# A nanobody at the cysteine loop of a heavy metal-associated domain

An arginine stands about one helical turn beyond a pair of cysteines in our target, a heavy metal-associated domain-containing protein from Actinomycetes. The site runs from that arginine across the cysteine-bearing loop and onto the neighbouring strands.

Target sequence: MSTTTYSVLGMTCGGCAKRVRTAIETDLPGLSEILVDPKANEVRITADAPVSEDALKAAVEKTGYEFAGAVA

Starting nanobody: QWQLVESGGGLVQAGGSLRLSCTASGFTVSDYDSAWYRQTAGNEREWVAFINTYGRLFYAKSVKGRFTISRDNAKNTVYLQMNSLKPEDTAVYYCATIVDSDYLPSPKRYWGQGTPVTVSS

Predicted starting complex, target first:
């Protein structure tokens, strides 16, 4: 189980964060935790197995936000 | 009426530098997220640099360390300083203002008309 933080650009509000979380849950089911911090432009994902960055990018960009990759 | 006007594009040799400007009118640019995108023929626009309302800066991997986004609130202008230019940086560069809220179904982008940049080898 590991947690990775990704930058997701353009989010400014709580409802905006919900759109991103829902899109990720829909396209990448089975994640342990998805935490979205719109003020920081960050999404933290906890999963038992490595998460496909390409799949995550595709899910995020369906919402109209930009996926900027892992922070650390 | 909201307008974004880009300038500063042109022809430059590889290894050279350009500074793009994006002047906003009809709104205060610092109230919103701003970004630079670029587009090559036959491809979709891709983001290259982003500045949020808190002043945090983000760059695409292909330009990190070479490009710098900044904002001058007194001039209502966003800049893209492009250094160490490569032929693959050749594109039309667009400034964007991103508007997002609980009342929108998705973020809305306001675009300038674009400024072409050509990097020759």
């Amino acid at each position: 189980m590991s947690t990775t933080t990704y930058s997701v650009l353009g989010m400014t509000c709580g409802g905006c964060a919900k759109r991103v979380r829902t899109a990720i849950e829909t396209d990448l089911p089975g994640l342990s935790e998805i935490l979205v911090d719109p003020k920081a432009n960050e999404v933290r994902i906890t999963a038992d197995a490595p998460v496909s960055e390409d799949a995550l990018k595709a899910a995020v960009e369906k919402t109209g936000y930009e996926f900027a990759g892992a922070v650390a | 009426q909201w307008q974004l006007v880009e300038s500063g594009g042109g022809l430059v040799q590889a290894g050279g530098s350009l500074r793009l400007s994006c002047t906003a009118s009809g709104f205060t640019v610092s109230d919103y997220d701003s970004a630079w995108y670029r587009q090559t023929a036959g491809n979709e626009r891709e983001w290259v640099a982003f500045i949020n309302t808190y002043g945090r800066l983000f760059y695409a991997k292909s330009v990190k360390g070479r490009f710098t986004i900044s904002r001058d609130n007194a001039k209502n202008t966003v800049y893209l300083q492009m250094n160490s230019l490569k032929p693959e940086d050749t594109a039309v560069y667009y400034c964007a203002t991103i508007v997002d809220s609980d009342y929108l179904p998705s973020p809305k982008r306001y675009w300038g008309q674009g400024t072409p940049v050509t990097v020759s080898s």

Structures and outcomes alike are computed, so every statement about binding is a prediction from a modelled interface, not a measurement. Numbering is sequential along each chain and follows no antibody scheme. Each round modifies the working design, the best one so far.

## CDR3 and the adjoining CDR2 face

Round 1. Introducing p.Arg109Leu lowers the binder's predicted affinity. Arg109, late in CDR3, hydrogen-bonds to the backbone of target Gly64 and forms a salt bridge with target Glu66. A leucine side chain can do neither, which probably accounts for the loss, though the variant has no reliable pose to inspect. Arg109 stays.

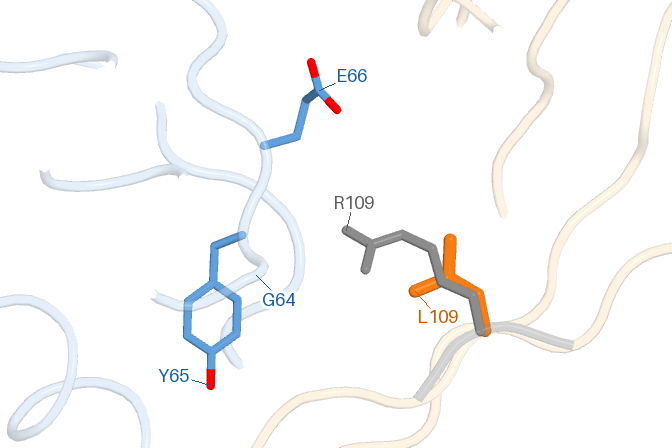
The p.Arg109Leu substitution beside target Gly64, Tyr65 and Glu66, with the old side chain gray, the new one orange and target residues blue. Here and below, any dashes link polar atoms that lie close in one sampled model; the text counts only contacts that most of the models share.

Round 2. Modelling places p.Asp100Phe/p.Pro105Thr below the working design. In CDR3, Asp100 hydrogen-bonds to target Thr12 and Tyr65, rests against target Cys16 and pairs with target Arg19, which binder Pro105 only grazes. A phenyl ring seems ill suited to so polar a niche, but the variant cannot be placed with confidence and either substitution may contribute.

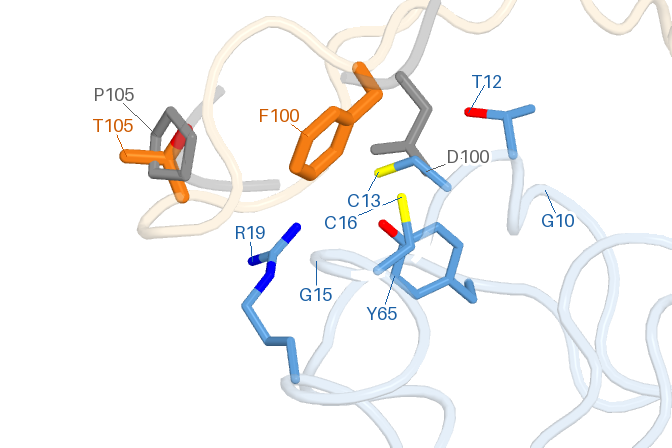
The p.Asp100Phe/p.Pro105Thr pair with target Thr12, Cys16, Arg19 and Tyr65.

Round 3. Judged against the working design, p.Phe50Trp/p.Pro107Glu diminishes predicted binding. Phe50 of CDR2 lies on target Leu9 and Gly10, and Pro107 of CDR3 on target Gly64 and Tyr65. Extra bulk at one or charge at the other could spoil the fit, and no dependable structure emerges to tell us which.

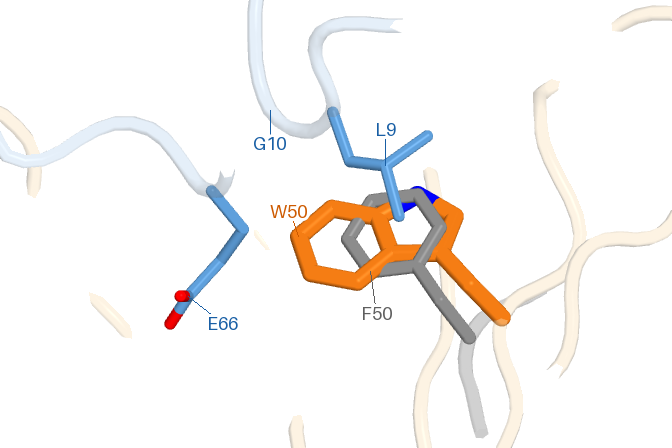
The p.Phe50Trp substitution near target Leu9, Gly10 and Glu66.

Round 4. Against the working design, p.Asp100Asn/p.Ser101Val is predicted to leave binding about unchanged. Asn100 trades the aspartate's network, salt bridge included, for packing on target Gly10 and a hydrogen bond to its backbone. Val101, like the serine, only skims target Cys13, Cys16 and Arg19. Apparently a small polar residue at 100 can find another partner, at least alongside valine. The pair is not kept.

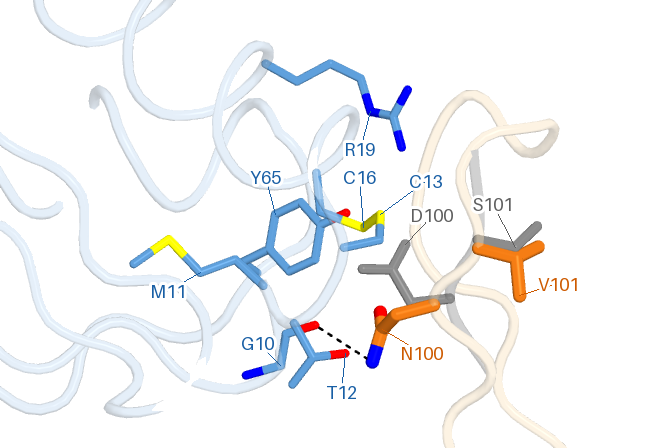
The p.Asp100Asn/p.Ser101Val pair with target Gly10, Thr12, Cys16 and Arg19.

Round 5. Carrying p.Leu104Asn, the binder is expected to attach about as firmly as before. Either residue hydrogen-bonds to target Arg19 through the CDR3 backbone, which presumably makes the side chain secondary. Binder Asp100 gains a hydrogen bond to target Thr12 without evident benefit, and Leu104 stays.

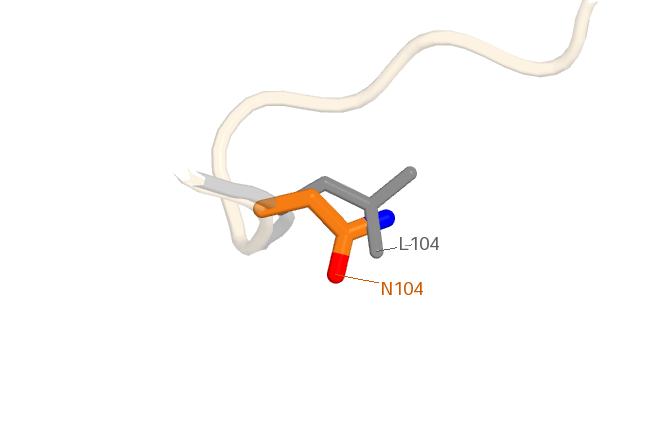
The p.Leu104Asn substitution, with no target residue near enough to draw.

Round 6. For p.Asp102Glu/p.Ser106Arg, the computed binding outlook is positive. Asp102 touches target Cys13 and hydrogen-bonds to the backbone of target Gly15, whereas Glu102 merely brushes them. Arg106 reaches further than serine, along target Glu61 to Gly64, but only lightly. Binder Asp100 adds a hydrogen bond to target Thr12, as it does in the neutral round 5, so the contacts explain the gain poorly. Both substitutions enter the working design.

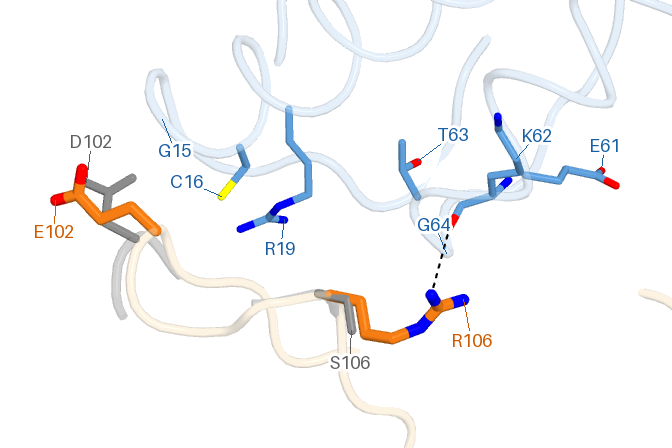
The p.Asp102Glu/p.Ser106Arg pair with target Gly15, Arg19 and Glu61 to Gly64.

Round 7. Introducing p.Phe50Leu/p.Pro105Glu reduces modelled affinity. Leucine offers less surface than phenylalanine to target Leu9 and Gly10, while glutamate may loosen CDR3 where the Pro105 backbone now hydrogen-bonds to target Arg19. Both are conjectures, since the variant's pose is uncertain.

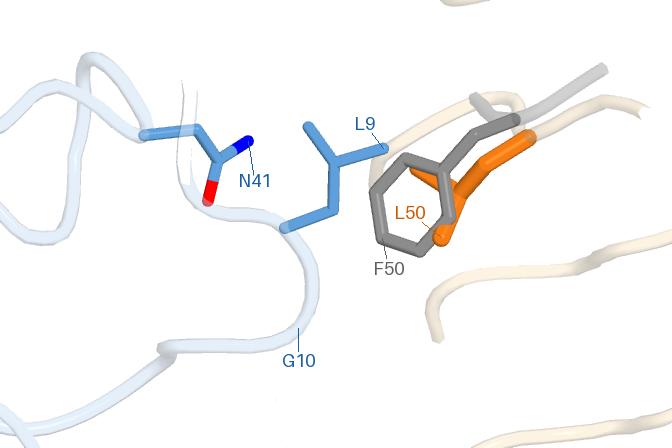
The p.Phe50Leu substitution near target Leu9, Gly10 and Asn41.

## Around the cysteine loop

Round 8. Modelling puts p.Asp33Ser/p.Tyr103Asp far above the working design. Asp33 of CDR1 skirts target Gly10 to Thr12, and Ser33 grazes only Gly10. Position 103 in CDR3 has no steady contact either way. Binder Glu102 settles onto target Cys13, but hydrogen bonds from binder Asn52 to target Asn41 and from the binder's Ser101 backbone to target Arg19 disappear. These contacts do not explain so large a gain. Removing an unpaired carboxylate from the interface might help, but neither substitution is tested alone. Both are carried forward.

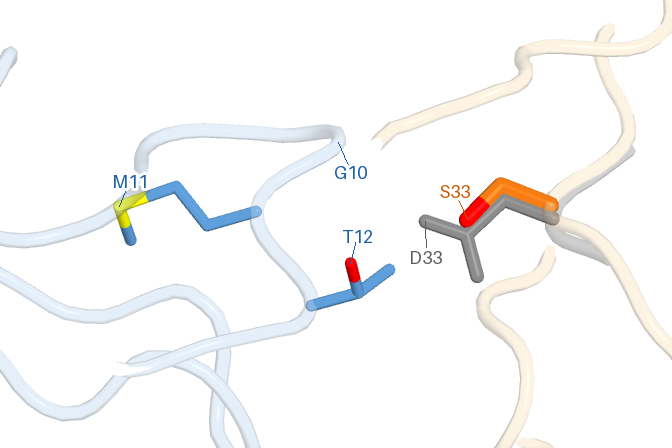
The p.Asp33Ser substitution beside target Gly10, Met11 and Thr12.

Round 9. Compared with this new working design, p.Glu102Pro weakens predicted binding. Proline keeps the contact with target Cys13 but loses target Gly15, perhaps because its ring is too short or stiffens the loop awkwardly. The returning hydrogen bond between the binder's Ser101 backbone and target Arg19 does not make up the difference.

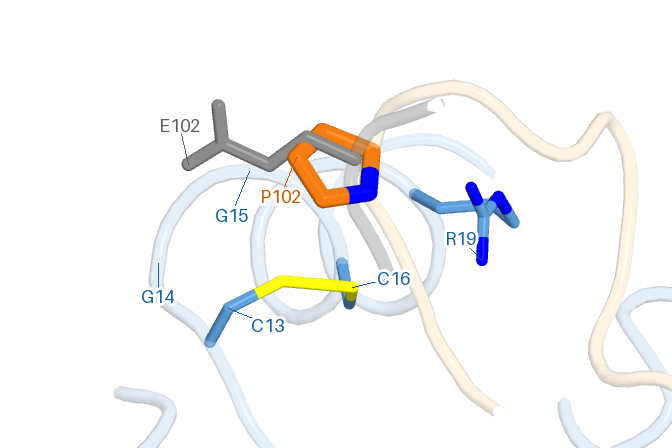
The p.Glu102Pro substitution with target Cys13 to Cys16 and Arg19.

## The CDR2 rim and the length of CDR3

Round 10. The pair p.Tyr54Glu/p.Arg106Ser is predicted to bind about as well as the working design. Glu54 in CDR2 keeps the tyrosine's contact with target Lys39 and adds a salt bridge to it. Ser106 gives up the arginine's hydrogen bond to the backbone of target Lys62 and its packing against target Thr63. A gain and a loss may be cancelling, and the pair is not adopted.

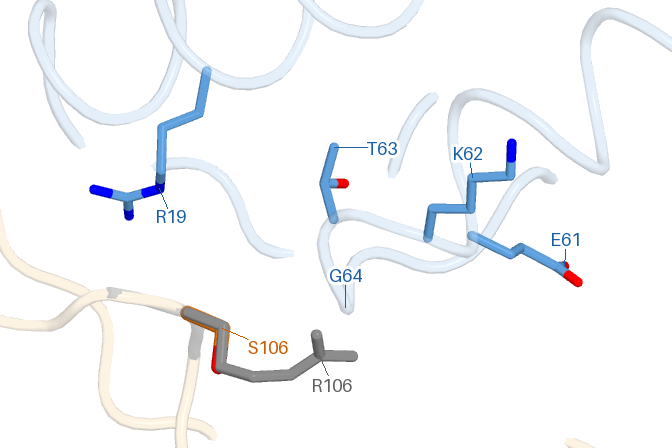
The p.Arg106Ser substitution near target Arg19, Lys62 and Thr63.

Round 11. With p.Tyr54Leu/p.Asp100Phe, the binder is expected to attach far less firmly. Leucine replaces the ring lying on target Lys39, and phenylalanine removes the carboxylate held by target Thr12, Arg19 and Tyr65. No credible pose results. Given round 2, Phe100 is the likelier culprit, though it is not isolated.

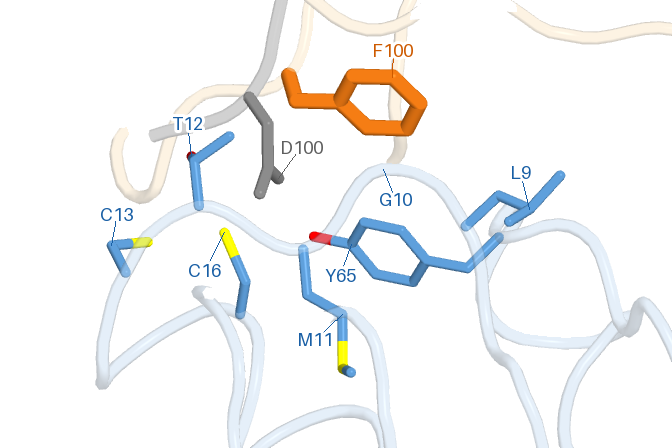
The p.Asp100Phe substitution among target Met11, Thr12, Cys16 and Tyr65.

Round 12. The predicted outlook for p.Arg56Trp/p.Pro105Ala is negative. Trp56 in CDR2 still leans on target Ala40, but lacks the arginine's hydrogen bond to that backbone and its salt bridge with target Glu42. Ala105 preserves the main-chain bond to target Arg19, so suspicion falls mainly on position 56.

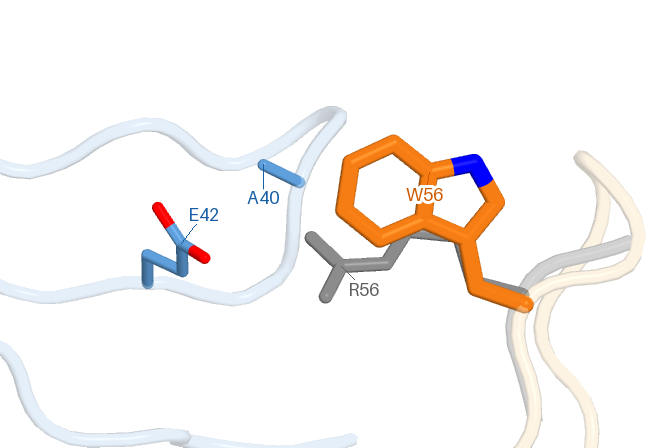
The p.Arg56Trp substitution beside target Ala40 and Glu42.

Round 13. Introducing p.Thr53His/p.Asp100Ile sharply lowers predicted affinity. Thr53 of CDR2 only just reaches target Thr12, whereas binder Asp100 is hydrogen-bonded to it. The model cannot settle on a pose. Branched, nonpolar isoleucine plausibly disrupts the polar network, and histidine may add crowding.

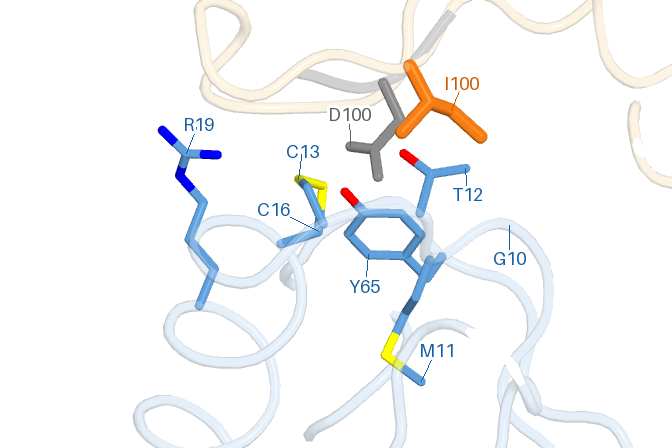
The p.Asp100Ile substitution with target Thr12, Cys16, Arg19 and Tyr65.

Round 14. Modelling ranks p.Tyr54Glu, on its own, above the working design. Glutamate lies against target Lys39 as tyrosine does. The salt bridge of round 10 is absent here, so general charge attraction is a reasonable but unproven explanation. The comparison also suggests that losing Arg106 masks the benefit in that round. Glu54 is kept.

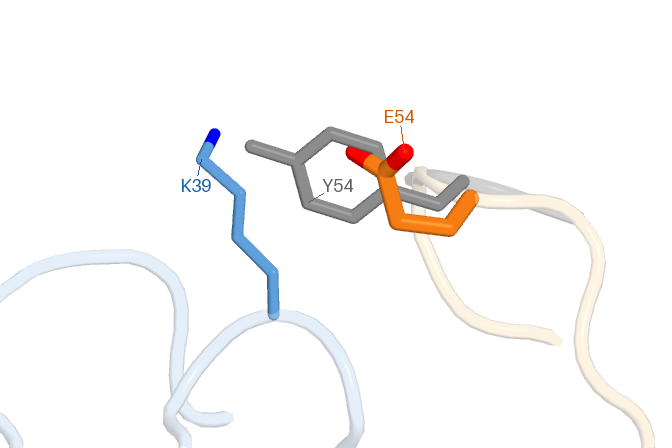
The p.Tyr54Glu substitution beside target Lys39.

Round 15. Judged against the updated working design, p.Pro107Ile greatly diminishes computed binding. Isoleucine still covers target Gly64 and Tyr65, but binder Pro105 loses its backbone bond to target Arg19, and binder Arg106 its packing on target Thr63. Binder Arg56 regains a hydrogen bond to the backbone of target Ala40, without rescuing the design. Proline probably holds its CDR3 neighbours in position.

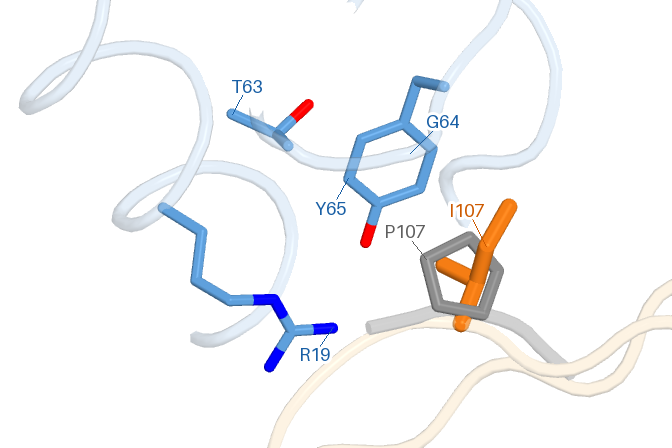
The p.Pro107Ile substitution with target Arg19, Thr63, Gly64 and Tyr65.

Round 16. The pair p.Asn52Tyr/p.Ser101Tyr is predicted to make a much poorer binder. Asn52 of CDR2 hydrogen-bonds to the backbone of target Lys39, and binder Ser101 sits lightly by the target's cysteines and Arg19. There may be no room for a ring at one or both sites, but no trustworthy pose is available to check.

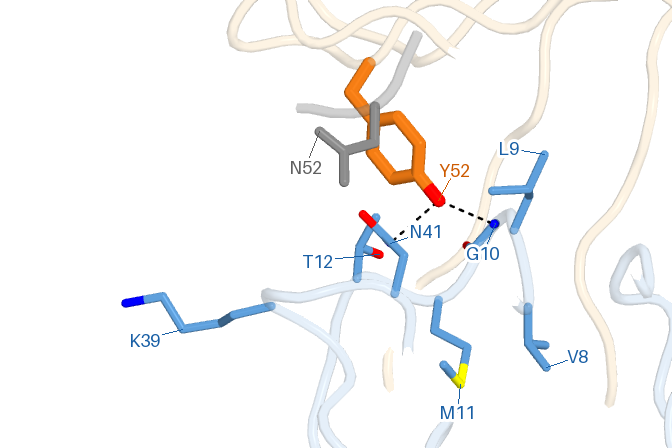
The p.Asn52Tyr substitution near target Gly10, Lys39 and Asn41.

Round 17. Carrying p.Pro105Asp/p.Arg106Pro, the binder is expected to hold less firmly. Asp105 exchanges a backbone hydrogen bond to target Arg19 for a salt bridge, but Pro106 loses the arginine's grip on target Lys62 and Thr63. Despite new hydrogen bonds elsewhere, binder Asp100 and Glu102 lose packing on target Thr12 and Gly15, respectively. Moving the proline may distort the loop more than the new interactions repay.

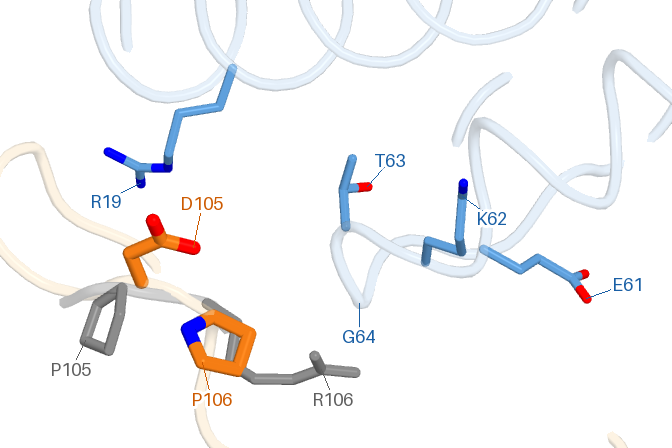
The p.Pro105Asp/p.Arg106Pro pair with target Arg19, Lys62 and Thr63.

## The polar niche and the strand face

Round 18. For p.Asp100Ile/p.Leu104Glu, the computed outlook is strongly negative. Asp100, by now also nestled against target Met11, again gives way to a hydrophobe, and again no convincing complex emerges. Because binder Leu104 engages target Arg19 through its backbone and tolerates asparagine, isoleucine is the stronger suspect.

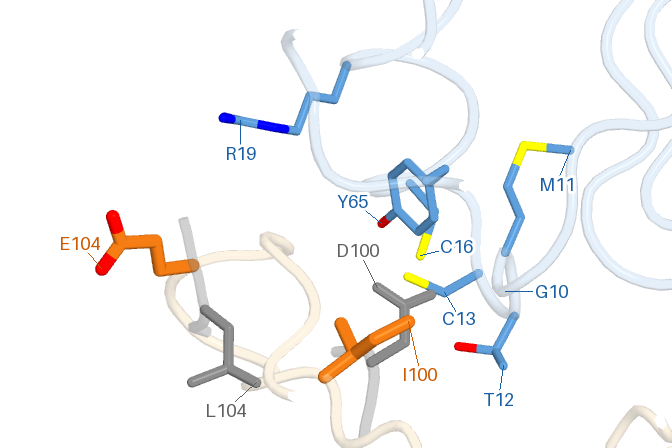
The p.Asp100Ile/p.Leu104Glu pair with target Met11, Thr12, Arg19 and Tyr65.

Round 19. Introducing p.Phe50Tyr/p.Phe58Leu into CDR2 greatly lowers predicted affinity. Tyr50 keeps its packing and adds hydrogen bonds to target Asn41 and the Gly10 backbone, while binder Asn52 and Glu54 also gain polar contacts. However, Leu58 touches only target Leu9, where phenylalanine also spans target Ser7 and Asn41, and binder Arg109 loses its salt bridge to target Glu66. The losses seem to dominate, though neither substitution can be singled out.

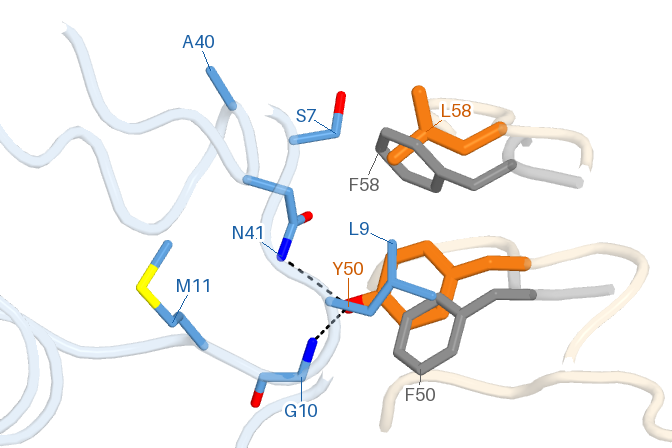
The p.Phe50Tyr/p.Phe58Leu pair with target Ser7, Leu9, Gly10 and Asn41.

## The whole interface

The best design is that of round 14, carrying p.Asp33Ser/p.Tyr54Glu/p.Asp102Glu/p.Tyr103Asp/p.Ser106Arg. It is predicted to bind far better than the starting nanobody, with a confidently modelled interface.

Final sequence: QWQLVESGGGLVQAGGSLRLSCTASGFTVSDYSSAWYRQTAGNEREWVAFINTEGRLFYAKSVKGRFTISRDNAKNTVYLQMNSLKPEDTAVYYCATIVDSEDLPRPKRYWGQGTPVTVSS

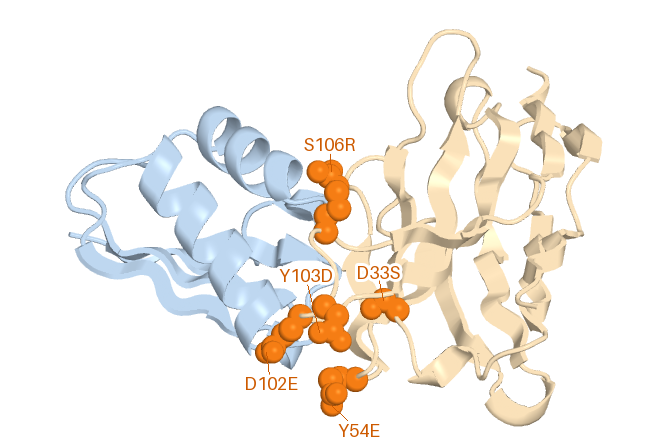
The final complex, with the target pale blue, the binder pale orange and side chains that differ from the start as orange spheres.

The predictions favor a small polar residue at binder position 100, where aspartate ties together target Thr12, Arg19 and Tyr65. Around it, they favor Glu102 against the cysteine loop, the backbone of 104 and 105 presented to target Arg19, and Arg106, Pro107 and Arg109 along target Lys62 to Glu66. Ser33 and Asp103 are favored as a pair, despite little direct contact.

On the strand face, the favored design covers target Leu9 with Phe50, Phe58 and framework Trp47, while framework Tyr37 hydrogen-bonds to target Glu66; neither framework residue is varied. At the rim, it sets Asn52 and an acidic Glu54 beside target Lys39, and a basic Arg56 opposite target Glu42.

The predictions disfavor designs with bulky hydrophobes at binder position 100, altered prolines in CDR3, replaced CDR2 phenylalanines or lost arginine salt bridges, although much of that evidence comes from paired substitutions.